# A minibinder for a DUF3168 domain-containing protein

The target is a DUF3168 domain-containing protein from Kordiimonas sediminis.

Target sequence: MTRFAAGPLQAGVRDVLQASLPVMESIASLYDTVPETAVSPYLYFGASEEVAEDTKTLTGRSITFDLGIVAGSGGQCTVKSLFSLIDTALKDGGLAVSGWSLVSLSLVSARVDANQKTLQGTIAQRTTEGVLRYKALLFQQQS

Starting binder: MTEEEKVLKKLKDNHRVNITALKKLLKALLEEGDGEDDEAIQKFLRAFELDSKDLKLLVRILAKQ

Co-folded model of the target and the binder:
Amino acid sequence: MTRFAAGPLQAGVRDVLQASLPVMESIASLYDTVPETAVSPYLYFGASEEVAEDTKTLTGRSITFDLGIVAGSGGQCTVKSLFSLIDTALKDGGLAVSGWSLVSLSLVSARVDANQKTLQGTIAQRTTEGVLRYKALLFQQQS
Amino acid sequence: MTEEEKVLKKLKDNHRVNITALKKLLKALLEEGDGEDDEAIQKFLRAFELDSKDLKLLVRILAKQ
């Protein structure tokens, strides 16, 4: 009965970010499901949660969603630079959500983790990962 | 810059608001609610970090179409 905005929102975000990949140095892929063969650096869609925010007359949704970045050995500087490029793309890239009016898109948090696997005190593998969390407020278009 | 323009800039800068969509939402809340003290309107104000002065300016913007 109620319609969900999560699919249309992800599709809109994908379109904007795909169009911006050429300026995001070295990132070739944005994944929904990260394949075992994925080569860093790449972007992926992370966790999301959709909450009803209806008014008496409008079907409203609030969506919190994550965008993940895996930079491999590129370091934290690379991830933090990508945060800025992603944020600019979402702000300026004409984000449209089919069937929904996007009222707002706010940054909730940006997190960077440097993951190192050690073997006998020696770094055997290093990855740097980032997660951007956004909150979107939408209402369903009527007509 | 007018006071109305300052409120719109604040919303765009702080919350990346689509003004046309925001106007539609606010119009619906005002038509459904019992004035400024309505809980849904108060929730809207808190979500966008707006006070009563900001709301009055937004109402004037809606009236201008």
């Amino acid at each position: 009965m109620t319609r969900f905005a999560a699919g249309p929102l992800q599709a809109g975000v994908r379109d904007v970010l795909q169009a911006s990949l050429p300026v995001m140095e070295s990132i070739a892929s944005l994944y929904d499901t990260v394949p075992e063969t994925a080569v860093s650096p790449y972007l992926y869609f992370g966790a999301s949660e959709e909450v009803a925010e209806d008014t008496k007359t409008l079907t409203g949704r609030s969506i919190t969603f994550d965008l993940g970045i895996v930079a491999g050995s590129g370091g934290q500087c690379t991830v933090k630079s990508l945060f800025s490029l992603i944020d600019t793309a979402l702000k300026d890239g004409g984000l449209a959500v089919s069937g929904w009016s996007l009222v707002s898109l706010s940054l909730v948090s940006a997190r960077v983790d440097a993951n190192q696997k050690t073997l006998q005190g020696t770094i055997a593998q290093r990855t740097t990962e980032g997660v951007l969390r956004y909150k979107a407020l939408l209402f369903q278009q009527q007509s | 810059m007018t006071e109305e323009e300052k409120v719109l800039k604040k919303l765009k800068d702080n919350h990346r608001v689509n003004i046309t969509a925001l106007k539609k939402l606010l119009k619906a809340l005002l038509e459904e609610g019992d004035g400024e003290d309505d809980e849904a309107i108060q929730k809207f104000l808190r979500a966008f970090e707006l006070d009563s002065k900001d709301l009055k300016l937004l109402v004037r913007i809606l009236a201008k179409q």

All structures and binding effects here come from calculation, and none has been measured.

## Helix 3 and target E53

The first mutant, K43R/A47D, is predicted to improve binding and becomes the working design. Binder R43 keeps the lysine's salt bridge to target E53, lies against that residue, and hydrogen-bonds to the backbone of E53 and D54, plausibly because its guanidinium group spreads its donors more widely. Binder A47 has no lasting contact, whereas D47 pairs with target K135, although it sits near the like-charged E53.

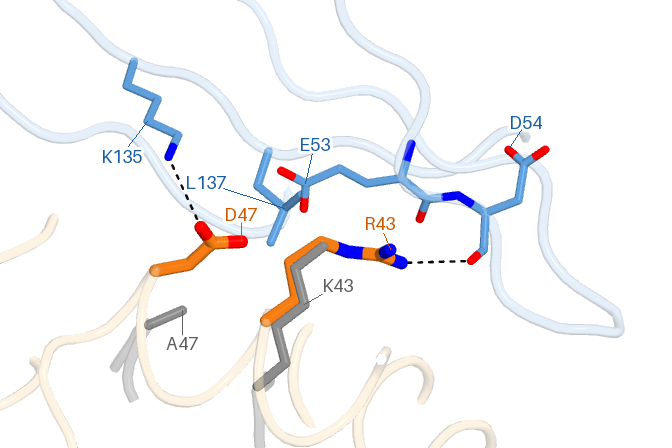
K43R/A47D beside target E53, D54 and K135, with old side chains in gray, new ones in orange and target residues in blue. The close-ups each come from a single predicted structure, whose polar contacts are dashed; the text goes by what most predictions agree on, which may be fewer bonds.

L22R/L25A/R43F is strongly disfavored by the calculation. In the working design, helix 2 residues L22 and L25 cover target V103, and L25 also meets target F139. The edits put a charge in this nonpolar patch, trim its cover and remove the polar bonds of R43. No reliable binding arrangement emerges, and the three effects cannot be separated.

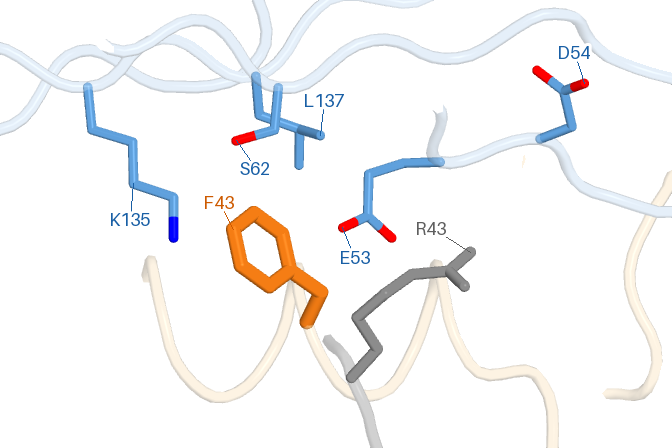
R43F beside target E53, D54, K135 and L137.

D47Q is predicted to impair binding. The salt bridge to target K135 becomes a hydrogen bond, and binder R43 loses part of its contact with target E53. A carboxylate at 47 thus seems worth having despite the acid nearby.

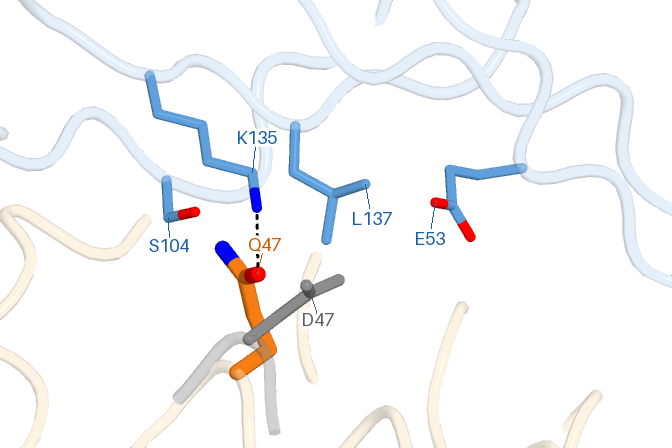
D47Q with target E53, S104, K135 and L137.

The calculation heavily disfavors R43I. Isoleucine only grazes target E53, and its side chain can supply neither the salt bridge nor the hydrogen bonds to the target backbone. This lone edit suggests that the site needs a long, positively charged donor.

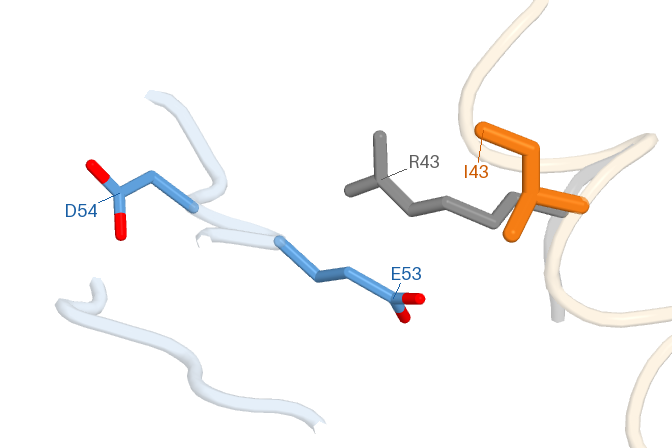
R43I next to target E53 and D54.

L25V/R43L brings a large predicted loss of binding. Leucine at 43 hardly reaches target E53, which may be explanation enough. Binder V25 still meets target V103 and F139, but its helix 2 neighbors A21 and K24 lose touch with F139.

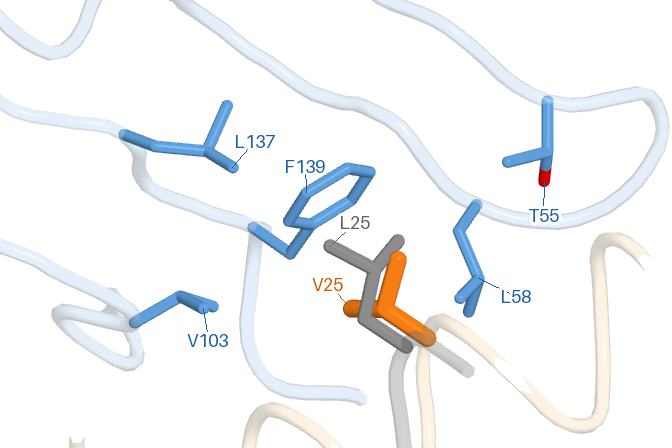
L25V among target L58, V103, L137 and F139.

## The binder's loop and helix 2

N18I/L29S is strongly disfavored by the calculation. N18, in the loop before helix 2, forms a backbone hydrogen bond with V103 on a target strand, while binder L29 rests against target T55. Isoleucine could in principle keep a backbone bond, but the mutant cannot be placed with confidence, leaving the cause open.

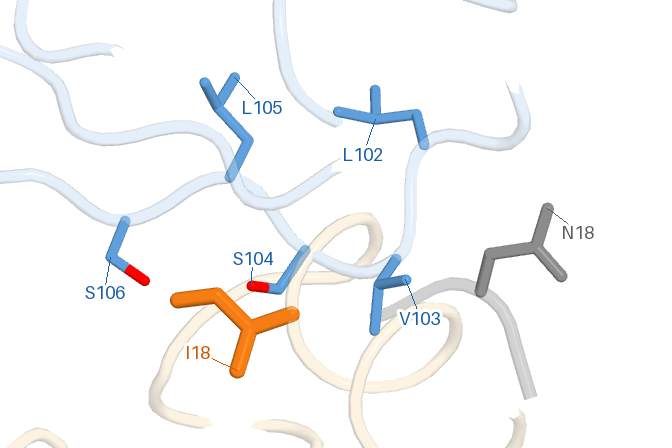
N18I, overlaid on the working design's pose, along target L102 to S106.

V17Q/E32Q/D47W is predicted to impair binding severely. Binder V17 only brushes target V103 and S104, but E32, on helix 2, hydrogen-bonds to the target loop of T55, K56 and T57. The mutant has no dependable pose. Neutralizing E32 may weaken that network, and tryptophan at 47 cannot form the salt bridge to target K135.

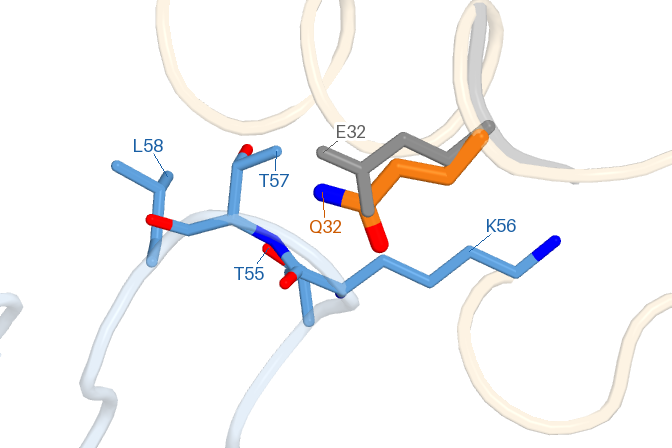
E32Q, superposed on the working design's pose, beside target T55 to L58.

With L22S/E32H, predicted binding falls sharply. Serine offers little of the nonpolar surface that L22 presents to target V103, and histidine is probably a poor substitute for a carboxylate among the target loop's hydroxyls and backbone amides. The mutant's own contacts are too uncertain to read.

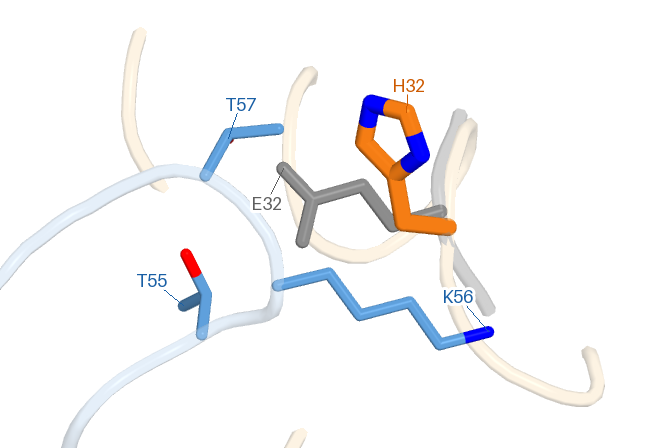
E32H at target T55, K56 and T57.

The calculation strongly disfavors R16K/L25E/E32L. In the working design, loop residue R16 lies along target K91 and L105 and hydrogen-bonds to the backbone of each. Lysine keeps its charge, but the other edits reverse the local chemistry, offering an acid to nonpolar target V103 and F139 and a hydrocarbon to the polar loop. Either mismatch could explain why no settled complex is found.

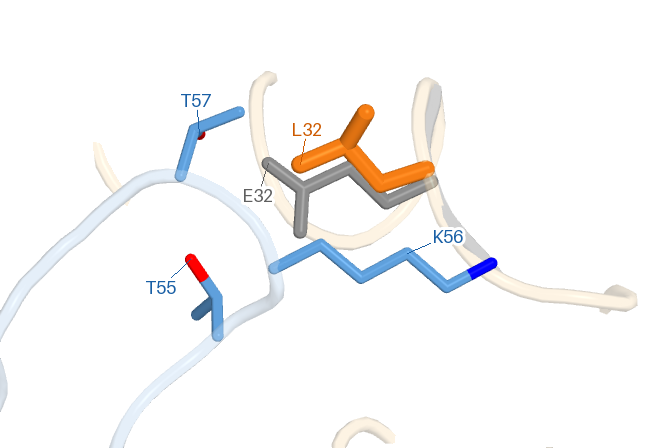
E32L, overlaid on the working design's pose, near target T55, K56 and T57.

R16E/N18Y/L29H is also predicted to impair binding greatly. It reverses the charge beside target K91 and L105, adds a bulky ring where the binder's backbone pairs with target V103, and replaces the leucine against target T55. With the binding geometry unresolved, no single edit can be blamed.

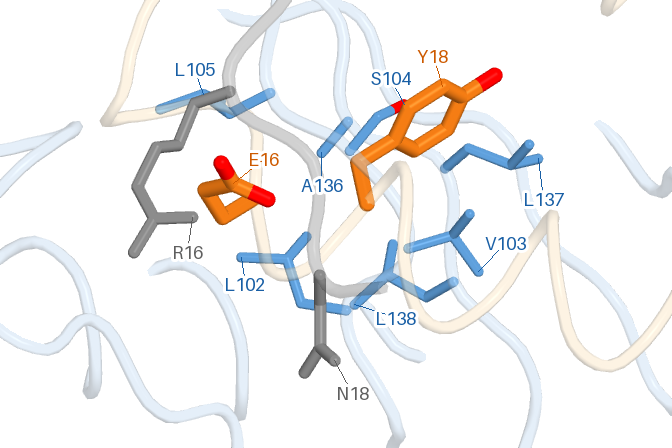
R16E/N18Y, superposed on the working design's pose, with target V103, S104, L105 and L137.

L25V/E32T is disfavored by a wide margin in the calculation. Both side chains shorten, one facing target V103 and F139 and the other the loop around target K56, and the binder's placement becomes uncertain. Since V25 keeps its contacts in L25V/R43L, suspicion falls on the lost reach and charge of E32, though that edit is not isolated.

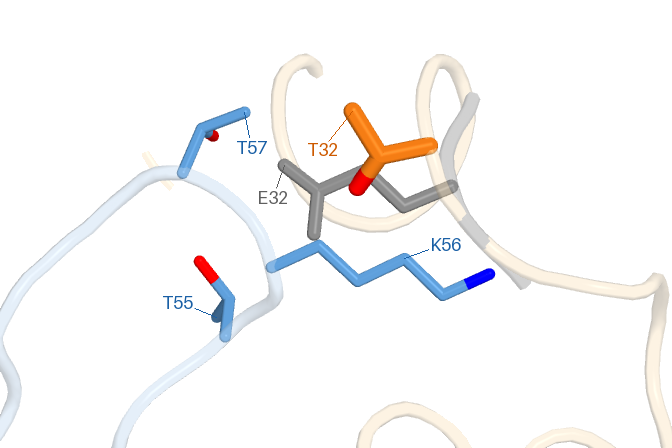
E32T beside target T55, K56 and T57.

## Helix 1 and the loop along the target strand

D13S is favored by the calculation and is carried into the working design. Neither aspartate nor serine at this helix 1 position makes a persistent contact with the target, so the contacts do not explain the gain.

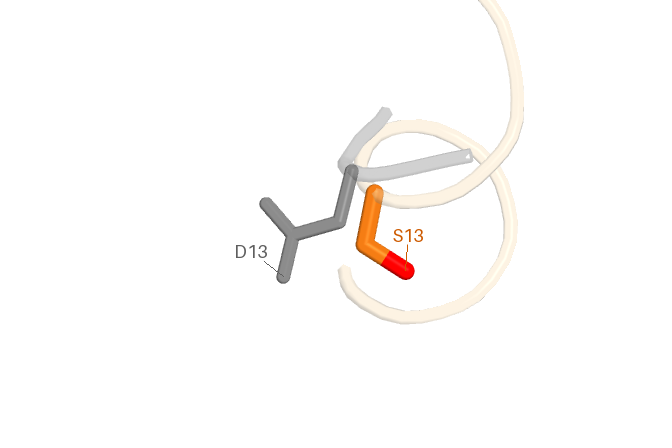
D13S on the binder, with no target residue near enough to be drawn.

R16M/V17F/L25Y is predicted to weaken binding greatly. Binder M16 loses the hydrogen bond to the backbone of target K91 but keeps the other contacts of R16. F17 now leans on target S104, Y25 extends to target L137, and binder N14 and H15 engage target L107 and S106, respectively. The added contacts do not account for the loss; the larger rings may carry a cost in fit.

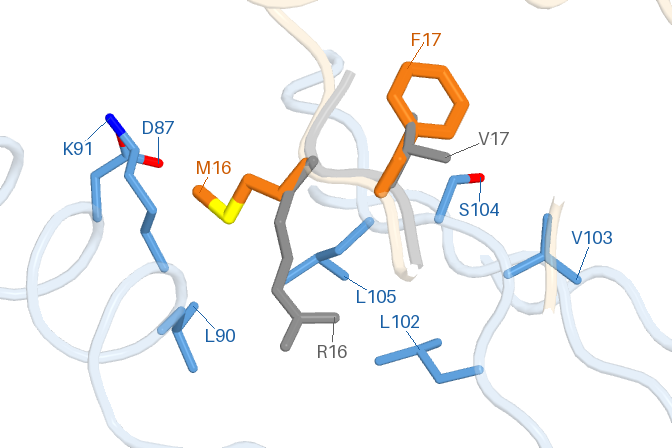
R16M/V17F with target K91, V103, S104 and L105.

R16I/K24Q/A40D is predicted to improve binding, and all three edits join the working design. I16 stays against target K91 and L105 and keeps the backbone pairing with L105, while Q24 touches target F139 as the lysine does. On helix 3, where A40 has no steady partner, D40 meets target T55 and engages target K56 through a salt bridge and a hydrogen bond to its backbone.

Binder D38 also pairs with that lysine, although binder A21 leaves target F139 and the backbone of binder E32 gives up its bond to K56. The acids around K56 are a plausible source of the gain, but no mutant tests A40D alone.

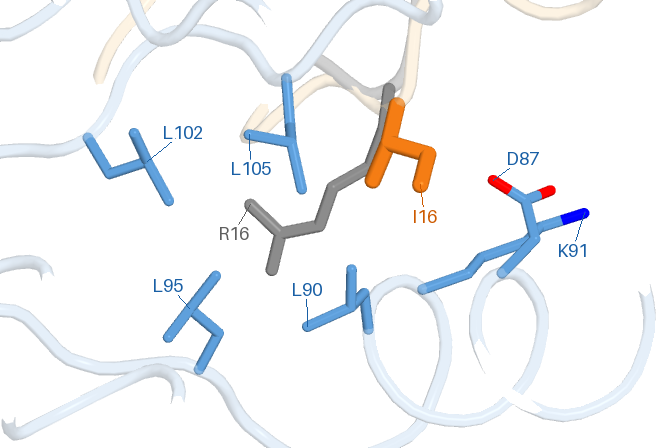
R16I among target D87, L90, K91 and L105.

## The surface around target V103, L137 and F139

A steep drop in predicted binding follows L22E/L25G. Both leucines covering target V103 are gone, one replaced by an acid and the other by glycine, which leaves no side chain for target F139 and may loosen helix 2. No trustworthy complex results.

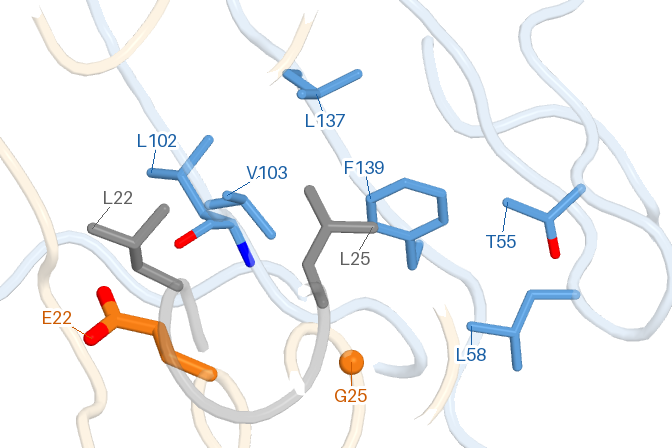
L22E/L25G facing target V103, L137 and F139.

V17K/F48Y is strongly disfavored by the calculation. Binder F48, on helix 3, sits against target S104 and L137, and V17 lies at the fringe of target V103 and S104. An added hydroxyl or charge may be costly to bury here, but the mutant's pose is too doubtful to tell.

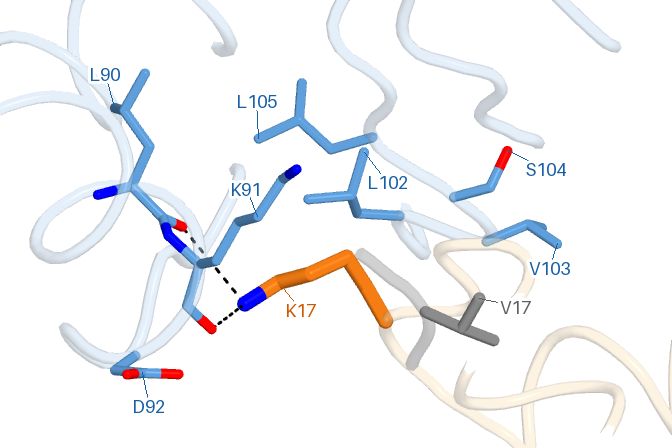
V17K near target K91, V103, S104 and L105.

N18S/R43M/F48Y is likewise predicted to impair binding severely, and its placement is unreliable. Methionine cannot reproduce the polar bonds of R43 to target E53 and D54. That loss could suffice, so the mutant says little about serine beside target V103 or tyrosine beside target L137.

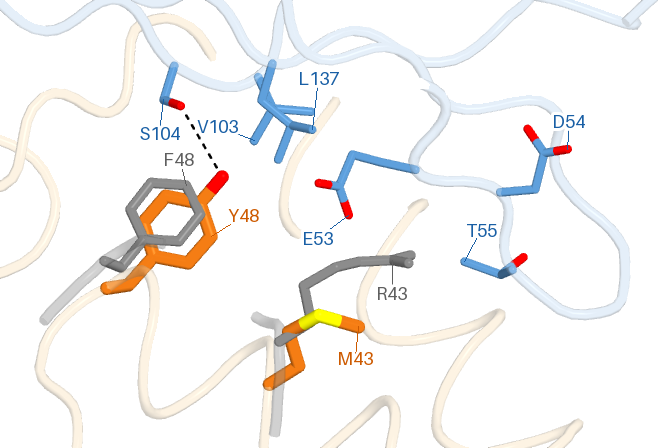
R43M/F48Y with target E53, D54, S104 and L137.

The calculation heavily disfavors I16R/A28Y/E32D. The restored R16 forms a salt bridge with target D87, and Y28 reaches beyond the alanine's partner, target L58, to F139 and Q142. However, the shorter D32 holds only T57 of the target loop, and binder D47 loses its bridge to target K135. The result suggests that charge at 32 is insufficient without reach, though the bulk of Y28 may also contribute.

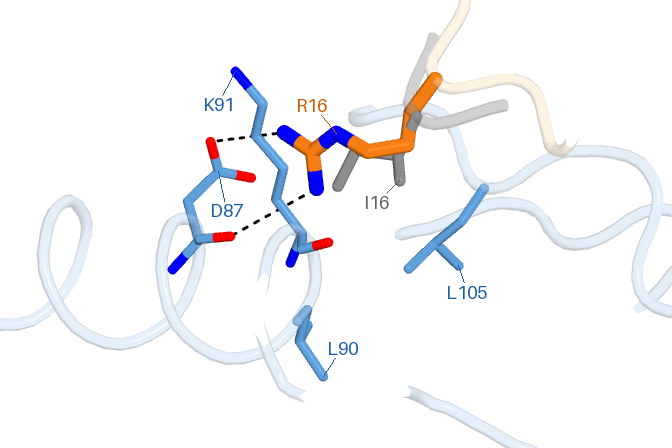
I16R beside target D87, L90, K91 and L105.

For L25F/R43H, the prediction is much poorer binding. F25 adds target T55 and L137 to the leucine's contacts. H43 still touches and hydrogen-bonds to target E53, but lacks arginine's salt bridge and bonds to the backbone. Binder D38 also loses target K56, and D40 loses part of its hold on the same loop. The extra nonpolar contact apparently fails to offset these polar losses.

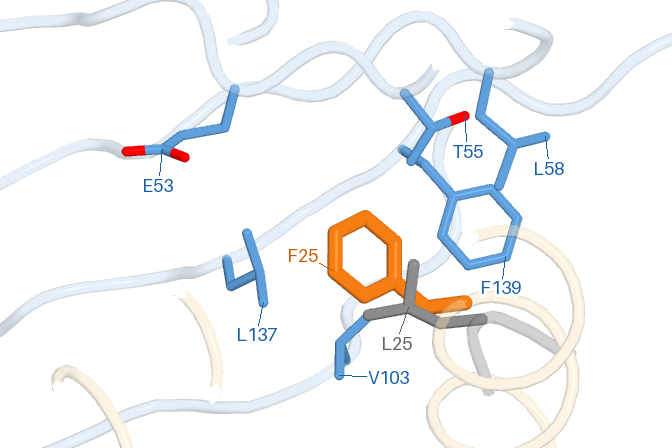
L25F among target T55, V103, L137 and F139.

## The interface as a whole

The best design is the one produced by R16I/K24Q/A40D. It carries D13S/R16I/K24Q/A40D/K43R/A47D in all, is strongly favored over the start by the calculation, and has a confidently modelled interface.

Final binder: MTEEEKVLKKLKSNHIVNITALKQLLKALLEEGDGEDDEDIQRFLRDFELDSKDLKLLVRILAKQ

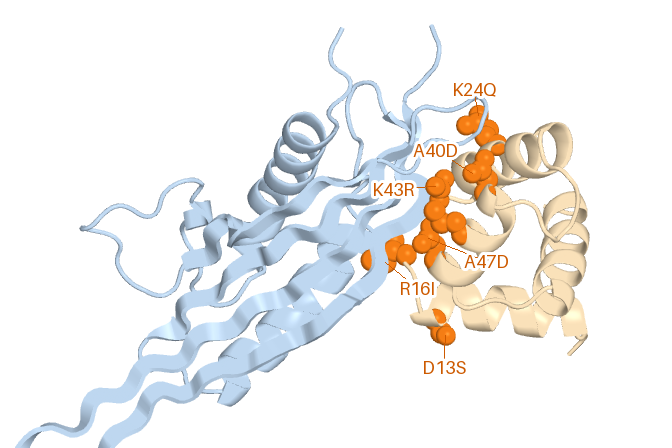
The final complex, with the target in pale blue, the binder in pale orange and side chains that differ from the start as orange spheres.

The predictions favor a binder that combines a nonpolar patch with well-placed charges. Binder L22 and L25 cover target V103, with L25 also on F139, and F48 lies against target S104 and L137. Binder positions 16 and 18 pair through their backbones with target L105 and V103, and position 16 need not be charged.

The target loop from E53 to T57 calls for polar partners: arginine at 43 for E53 and D54, glutamate at 32 for T55 to T57, and probably aspartates at 38 and 40 for K56. Another aspartate, at 47, suits target K135. Single edits support R43 and D47, as well as S13 away from the contacts; the other preferences are inferred from combined edits.

The predictions argue against replacing R43 with a nonpolar residue, shortening or neutralizing E32, and putting charged or very small residues at 22 and 25. Larger rings offer no evident shortcut: mutants with aromatics at 17, 25 or 28 can touch more of the target and still be predicted to bind much less well.